Substitutions in a minibinder against a Lactococcus LXG domain-containing protein

Target sequence: MKIKDNYERLQVRAGIDNVEKSLFETRTHLSGAISRTNFGSSGSKELQEAHTAFKAVDGLLYEATRELRDIEDMF

Starting binder sequence: MSESSKELEKKIEEEFDEIIKEAEKDPGMSKEGLLAKIAIKAVKLIKEAKSIDEKKIILKLFLKKFNKIA

Predicted complex (target, then binder):
């Protein structure tokens, strides 16, 4: 897709910036949650499952952040 | 997107909203516990997703729900 005028480019860029902010805020909260659940085999089964899930989603958001930067470079 | 994409998004949002609704009924549910359930659901949905477009919708909704609670 080719952005045809400057106003449309600015609107797309603003939307990308909002998503990047949301990703950063979420990953900041996940960092804390990962730290607070990091008890290894000493944690309950439920605590271990929560820790694993937080790490998994953080990894997915990391990959999403990388993809979004590639898209941003087009604008 | 398409009408089917909007139906998919609504269906996935209901999955997250059901977890939140159940947590509101549980006086012993902590914020951390709820966030963990949201994260666990997101991972499960992504593993079951049949397309990249579905995975993107799941991540979008995860971000929305997680940030509102966290």
């Amino acid at each position: 897709m080719k952005i045809k005028d400057n106003y449309e480019r600015l609107q797309v860029r603003a939307g990308i910036d909002n998503v990047e902010k949301s990703l950063f805020e979420t990953r900041t909260h996940l960092s804390g949650a990962i730290s607070r659940t990091n008890f290894g085999s000493s944690g309950s089964k439920e605590l271990q499952e929560a820790h694993t899930a937080f790490k998994a989603v953080d990894g997915l958001l990391y990959e999403a952040t990388r993809e979004l930067r590639d898209i941003e470079d087009m604008f | 997107m398409s009408e089917s994409s909007k139906e998919l998004e609504k269906k996935i949002e209901e999955e997250f909203d059901e977890i939140i609704k159940e947590a509101e009924k549980d006086p012993g549910m902590s914020k951390e516990g709820l966030l963990a359930k949201i994260a666990i659901k997101a991972v499960k949905l992504i593993k079951e997703a049949k397309s990249i477009d579905e995975k993107k919708i799941i991540l979008k909704l995860f971000l929305k729900k997680f940030n509102k609670i966290a």

Every structure and binding outcome described here was predicted by computation, and none was measured.

1. The first candidate changed the binder's M to I at position 29 and E to F at position 32. Predicted binding was essentially unchanged, and neither substitution was kept. Loop position 29 made no consistent contact with either residue. On the binder's second helix, E32 had formed a salt bridge with target R36, whereas F32 lay against target A33, R36, T37 and F54. The new packing may have roughly offset the lost charge pair.

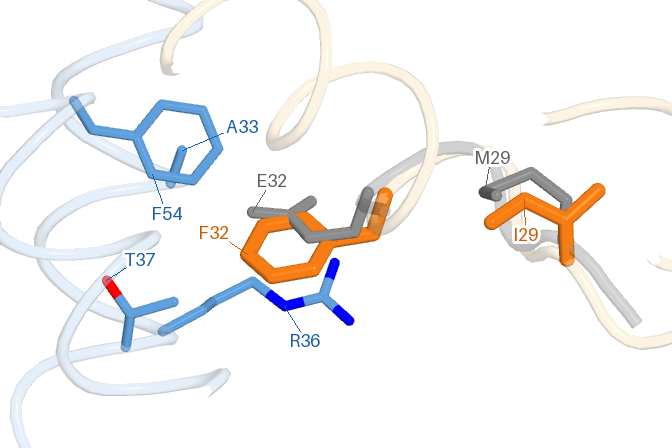
E to F at position 32 and M to I at position 29, with target A33, R36, T37 and F54; old side chains are gray, new ones orange and target residues blue. In every panel, a dashed line is a polar contact in that particular model; the description keeps to bonds found in a majority of the models.

2. Changing L to Y at position 35 made predicted binding much weaker, so the starting design stayed. L35, on the second helix, had rested against target F54, and the candidate could not be placed reliably on the target. Tyrosine's rigid ring and hydroxyl may have suited this nonpolar spot less well than leucine.

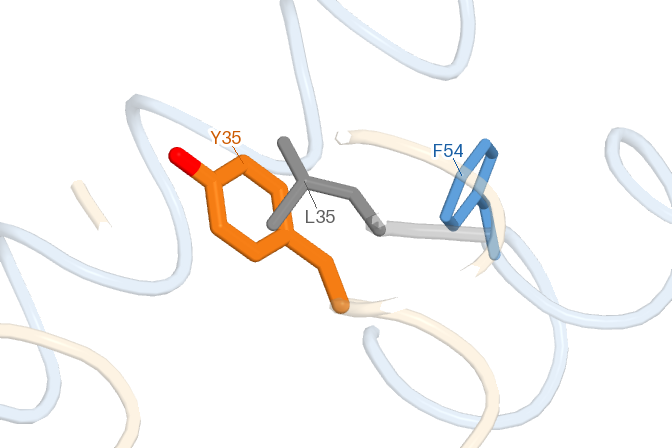
L to Y at position 35, with target F54.

3. With L to A at position 59, on the third helix, predicted binding was weaker and the substitution was dropped. L59 had only grazed target L60 and L61, yet the alanine version had no dependable binding mode. Leucine may have covered nonpolar surface or supported neighbouring side chains more than its light contacts suggested.

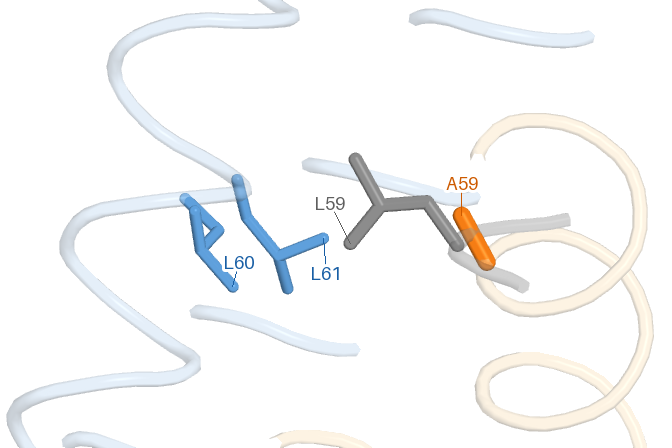
L to A at position 59, with target L60 and L61.

4. Replacing N with E at position 67 gave much weaker predicted binding and was rejected. N67, late in the third helix, had hydrogen-bonded to target S22, including its backbone, and to target T26. The candidate's placement was uncertain. Glutamate is longer and cannot donate hydrogen bonds as the asparagine amide does, which probably disrupted this network.

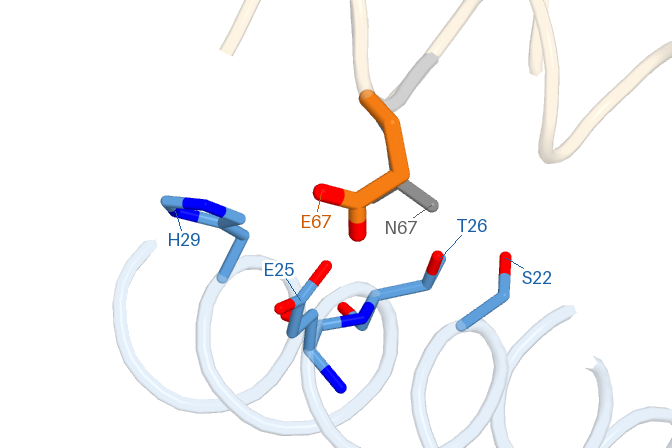
N to E at position 67, overlaid on the earlier design's pose, with target S22, E25, T26 and H29.

5. Predicted binding was weaker after F to V at position 62, and phenylalanine was retained. Its ring had reached from the third helix to target V57, while the valine version found no convincing position. Valine is also hydrophobic, but perhaps too short to fill that space.

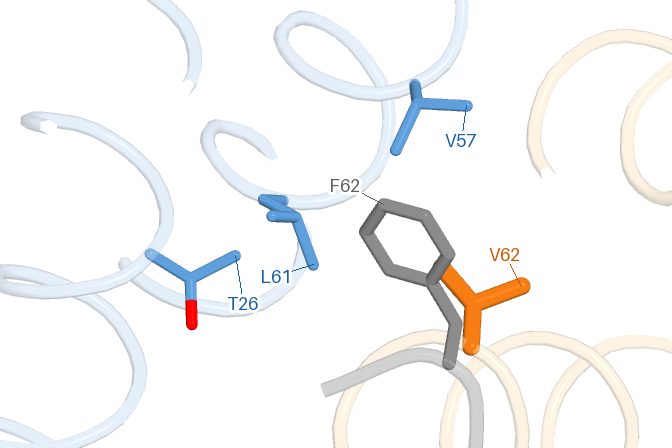
F to V at position 62, with target T26, V57 and L61.

6. The next candidate changed F to Y at position 62. Its predicted binding was weaker, and it was set aside. Tyrosine preserved the ring that had touched target V57, but no reliable complex emerged. The added hydroxyl may have lacked room or a polar partner.

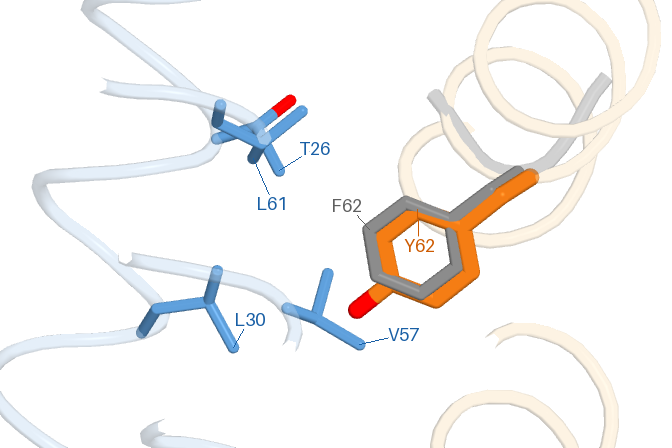
F to Y at position 62, with target T26, L30, V57 and L61.

7. F to H at position 62 led to weaker predicted binding and was not adopted. The modelled arrangement was too uncertain to show contacts. Histidine is flat like phenylalanine but smaller and more polar, plausibly a poorer match for the methyl groups of target V57.

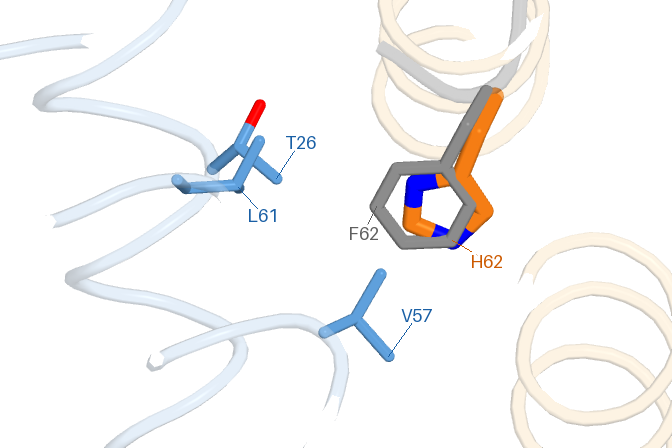
F to H at position 62, overlaid on the earlier design's pose, with target T26, V57 and L61.

8. Changing L to Y at position 59 left predicted binding about level, so the starting design remained the best so far. Where leucine had made glancing contact, Y59 lay against target L60, L61 and A64 and hydrogen-bonded to the backbone of target L60. Binder V43 also reached target V57, and binder F66 reached target F54. The position evidently had room for a ring, but the contacts do not explain the lack of gain.

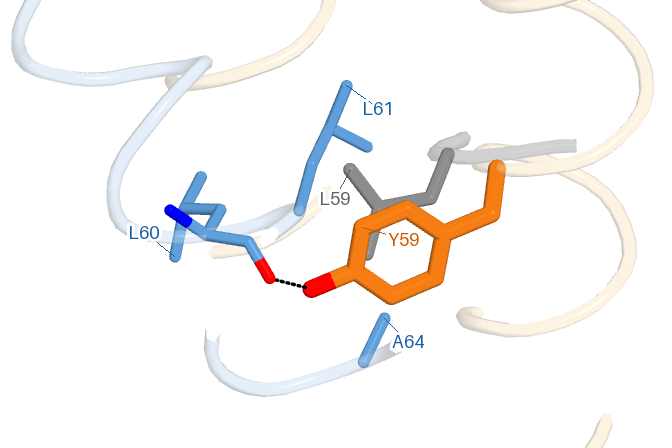
L to Y at position 59, with target L60, L61 and A64.

9. A to G at position 36 was paired with F to R at position 66. Predicted binding became much weaker, and both were discarded. Binder A36 had sat against target A50 and F54, and binder F66 against target T26, H29 and L30; the candidate had no trustworthy pose. Glycine removes a methyl group and loosens helices, while arginine brings charge to a largely nonpolar contact. Either could have been responsible.

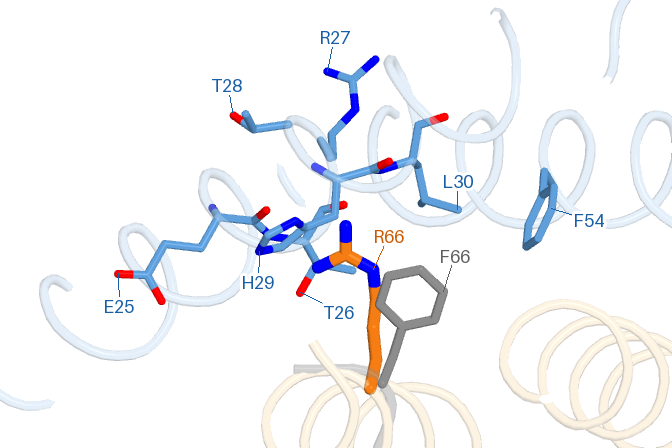
F to R at position 66, overlaid on the earlier design's pose, with target E25, T26, R27, T28, H29, L30 and F54.

10. Combining A to F at position 39 with I to W at position 40 made predicted binding far weaker, and neither was kept. On the second helix, binder A39 had touched target A53 and F54, and binder I40 target E49 and A53. The candidate could not be positioned with confidence. One or both large rings probably crowded the closely packed helices.

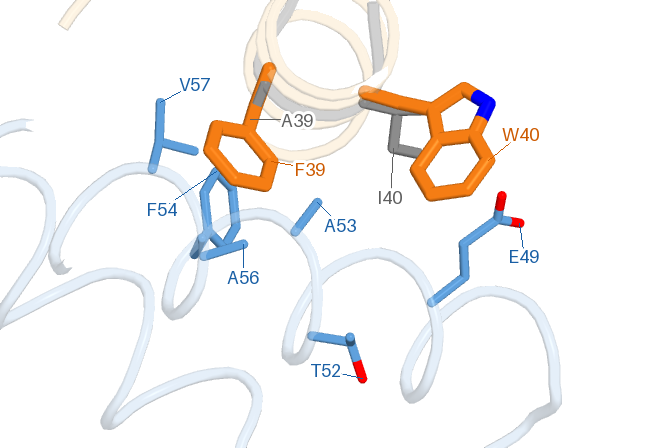
A to F at position 39 and I to W at position 40, overlaid on the earlier design's pose, with target E49, T52, A53, F54, A56 and V57.

11. For F to S at position 62, predicted binding was much weaker, leaving the starting design in place. No dependable pose was found. Serine gave up both the bulk and the nonpolar character that had met target V57. Alongside valine, tyrosine and histidine, it suggested that this site needed both properties.

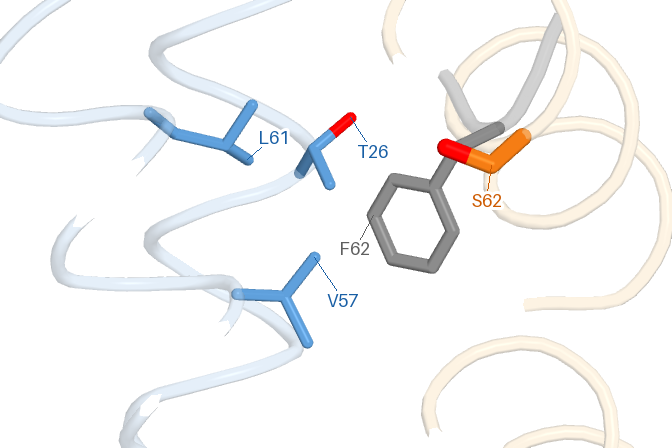
F to S at position 62, overlaid on the earlier design's pose, with target T26, V57 and L61.

12. I to V at position 46 came together with L to A at position 63. Predicted binding was stronger, and this became the best design so far. V46, on the second helix, kept the contact with target L60. On the third helix, L63 had touched target L23, T26 and L61, whereas A63 touched only T26. Binder F62 gained target T26 and L30, and binder F66 gained target F54, although binder N67 lost a hydrogen bond to target S22. Smaller side chains may have let the rings settle closer, but neither substitution could be credited alone.

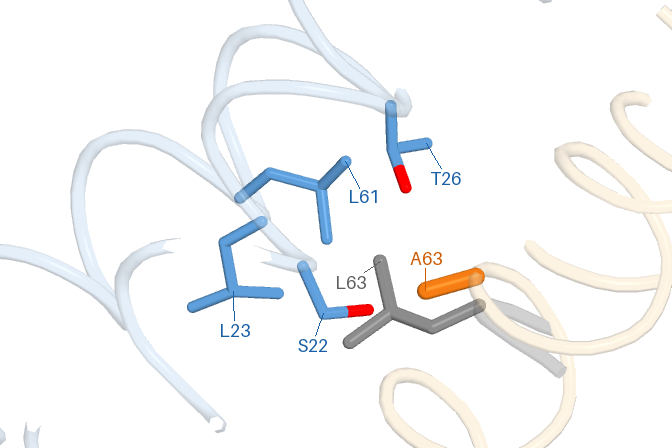
L to A at position 63, with target S22, L23, T26 and L61.

13. Changing A to S at position 39 strengthened predicted binding, and the substitution was carried forward. Like alanine, serine sat against target A53 and F54, while binder F62 lost its contact with target L30. Serine was apparently small enough to fit, but no new hydrogen bond to the target appeared, and the contacts leave the gain unexplained.

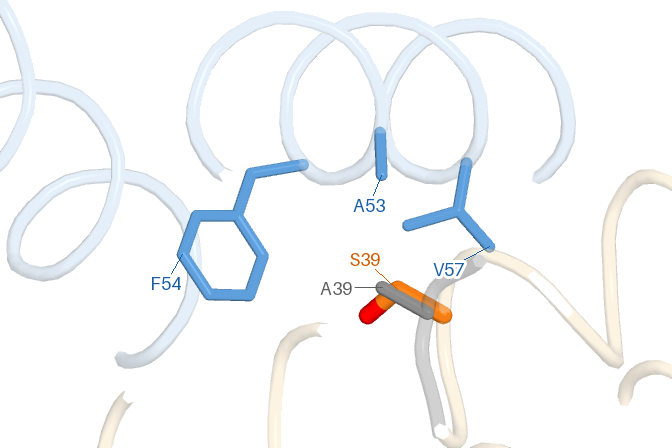
A to S at position 39, with target A53, F54 and V57.

14. With K to L at position 56, predicted binding was much stronger, making this the best design so far. K56, early in the third helix, had only brushed target E67. L56 instead nestled against target A64 and L68, probably covering a hydrophobic patch that the charged lysine had left unused. Binder K60 gained target V19, binder F62 gained target L61, and binder A63 shifted from target T26 to L23. Binder F66 lost target F54.

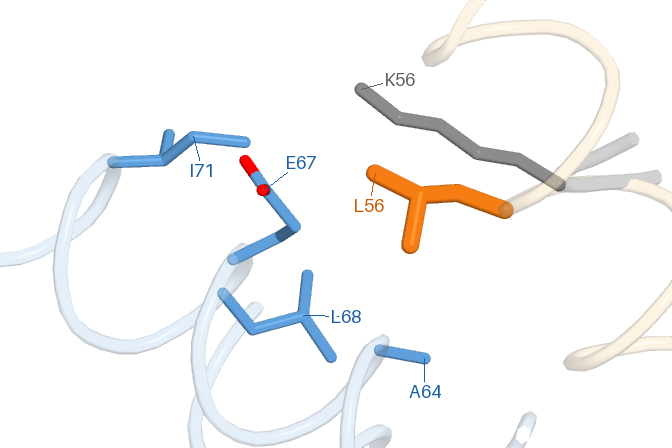
K to L at position 56, with target A64, E67, L68 and I71.

15. A to M at position 63 produced much weaker predicted binding, so alanine stayed. A63 had touched only target L23, while M63 reached target S22, L23, T26 and L61, and binder F66 regained target F54. However, binder L56 lost target A64 and L68, and binder K60 lost target V19. The longer side chain seemed to wedge the start of the third helix away, consistent with the earlier gain when leucine left this position.

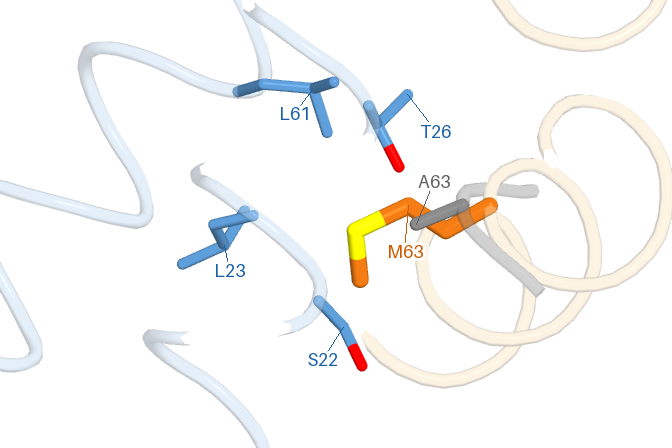
A to M at position 63, with target S22, L23, T26 and L61.

16. This candidate carried E to W at position 32 and L to M at position 56. Predicted binding was weaker, and both were dropped. W32 traded the salt bridge for packing against target A33, R36 and F54. M56 kept target A64 and L68 and added target E67. Binder F66 gained target F54, while binder A63 lost target L23. The missing charge pair or methionine's flexibility could have mattered, but their effects were not separated.

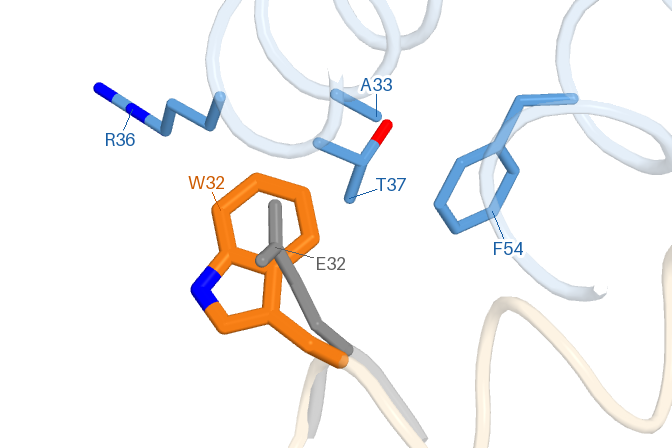
E to W at position 32, with target A33, R36, T37 and F54.

17. Predicted binding weakened with L to W at position 59 plus K to Y at position 60, and neither was adopted. W59 added target V57 and A64 to leucine's contacts with target L60 and L61, but Y60 hardly reached target V19, which lysine had lain against. Binder F62 gained target T26 and binder A63 target S22, while binder S39, V46 and L56 lost target F54, L60 and A64, respectively. The added bulk may have shifted the binder, though either substitution could have caused this.

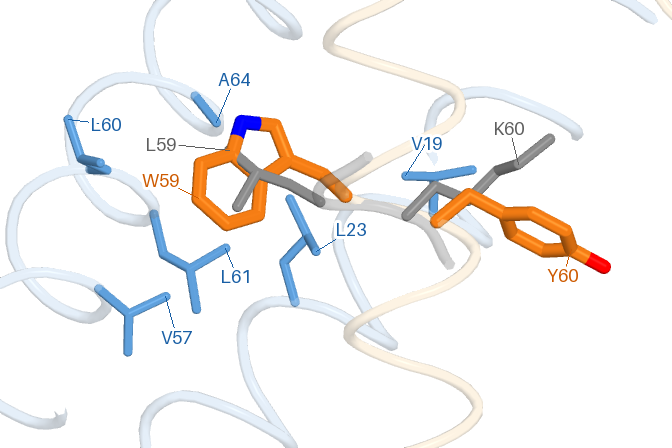
L to W at position 59 and K to Y at position 60, with target V19, L23, V57, L60, L61 and A64.

18. S to I at position 39 and I to K at position 40 together gave far weaker predicted binding and were rejected. Binder S39 had fitted against target A53, F54 and V57, and binder I40 against target A53; the candidate's pose was unreliable. Branched isoleucine may have overfilled position 39, or lysine may have spoiled the nonpolar contact at position 40.

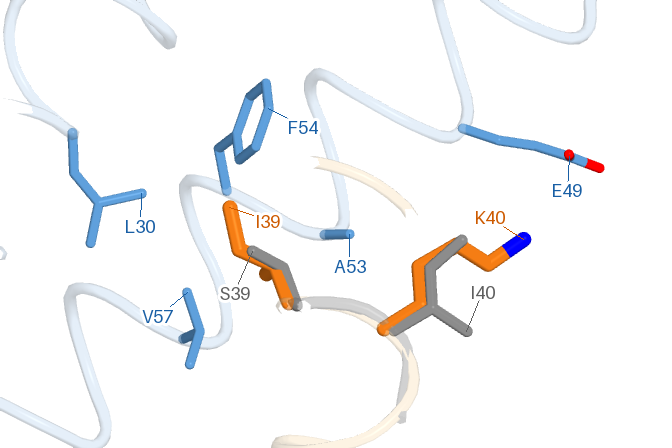
S to I at position 39 and I to K at position 40, overlaid on the earlier design's pose, with target L30, E49, A53, F54 and V57.

The best design overall was candidate 14, with a confidently modelled interface and much stronger predicted binding than the start. It carried A to S at position 39, I to V at position 46, K to L at position 56 and L to A at position 63.

Final binder sequence: MSESSKELEKKIEEEFDEIIKEAEKDPGMSKEGLLAKISIKAVKLVKEAKSIDEKLIILKLFAKKFNKIA

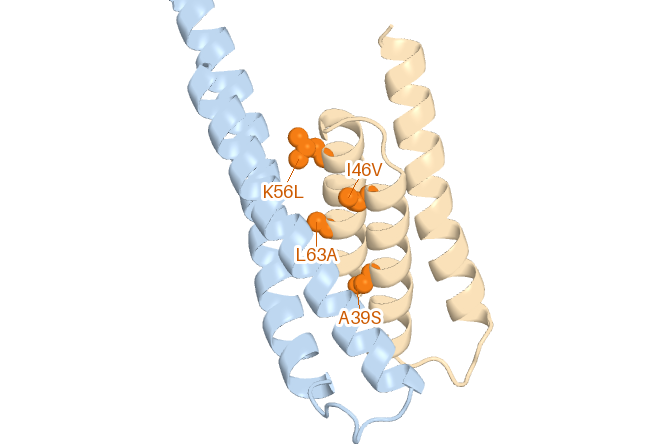
The whole final complex, with the target pale blue, the binder pale orange and side chains that differ from the start as orange spheres.

The predictions favor a binder that lays two helices closely against this target's largely nonpolar helical surface. Hydrophobic residues carry much of the interface: L35 against target F54, L56 against target A64 and L68, F62 against target V57 and L61, and F66 against target T26, H29 and L30. Position 59 accepts leucine or tyrosine. Small residues appear to suit the tight spots, with serine at 39 and alanine at 63. Among polar contacts, the predictions favor N67 for hydrogen bonds to target S22 and T26, while the salt bridge from E32 to target R36 appears replaceable.

They disfavor tyrosine at 35, alanine at 59, smaller or more polar residues at 62, methionine at 63, glutamate at 67 and, judging from paired substitutions only, bulk at 39. Extra contacts at one position are no guarantee of stronger predicted binding, especially when its neighbours lose theirs.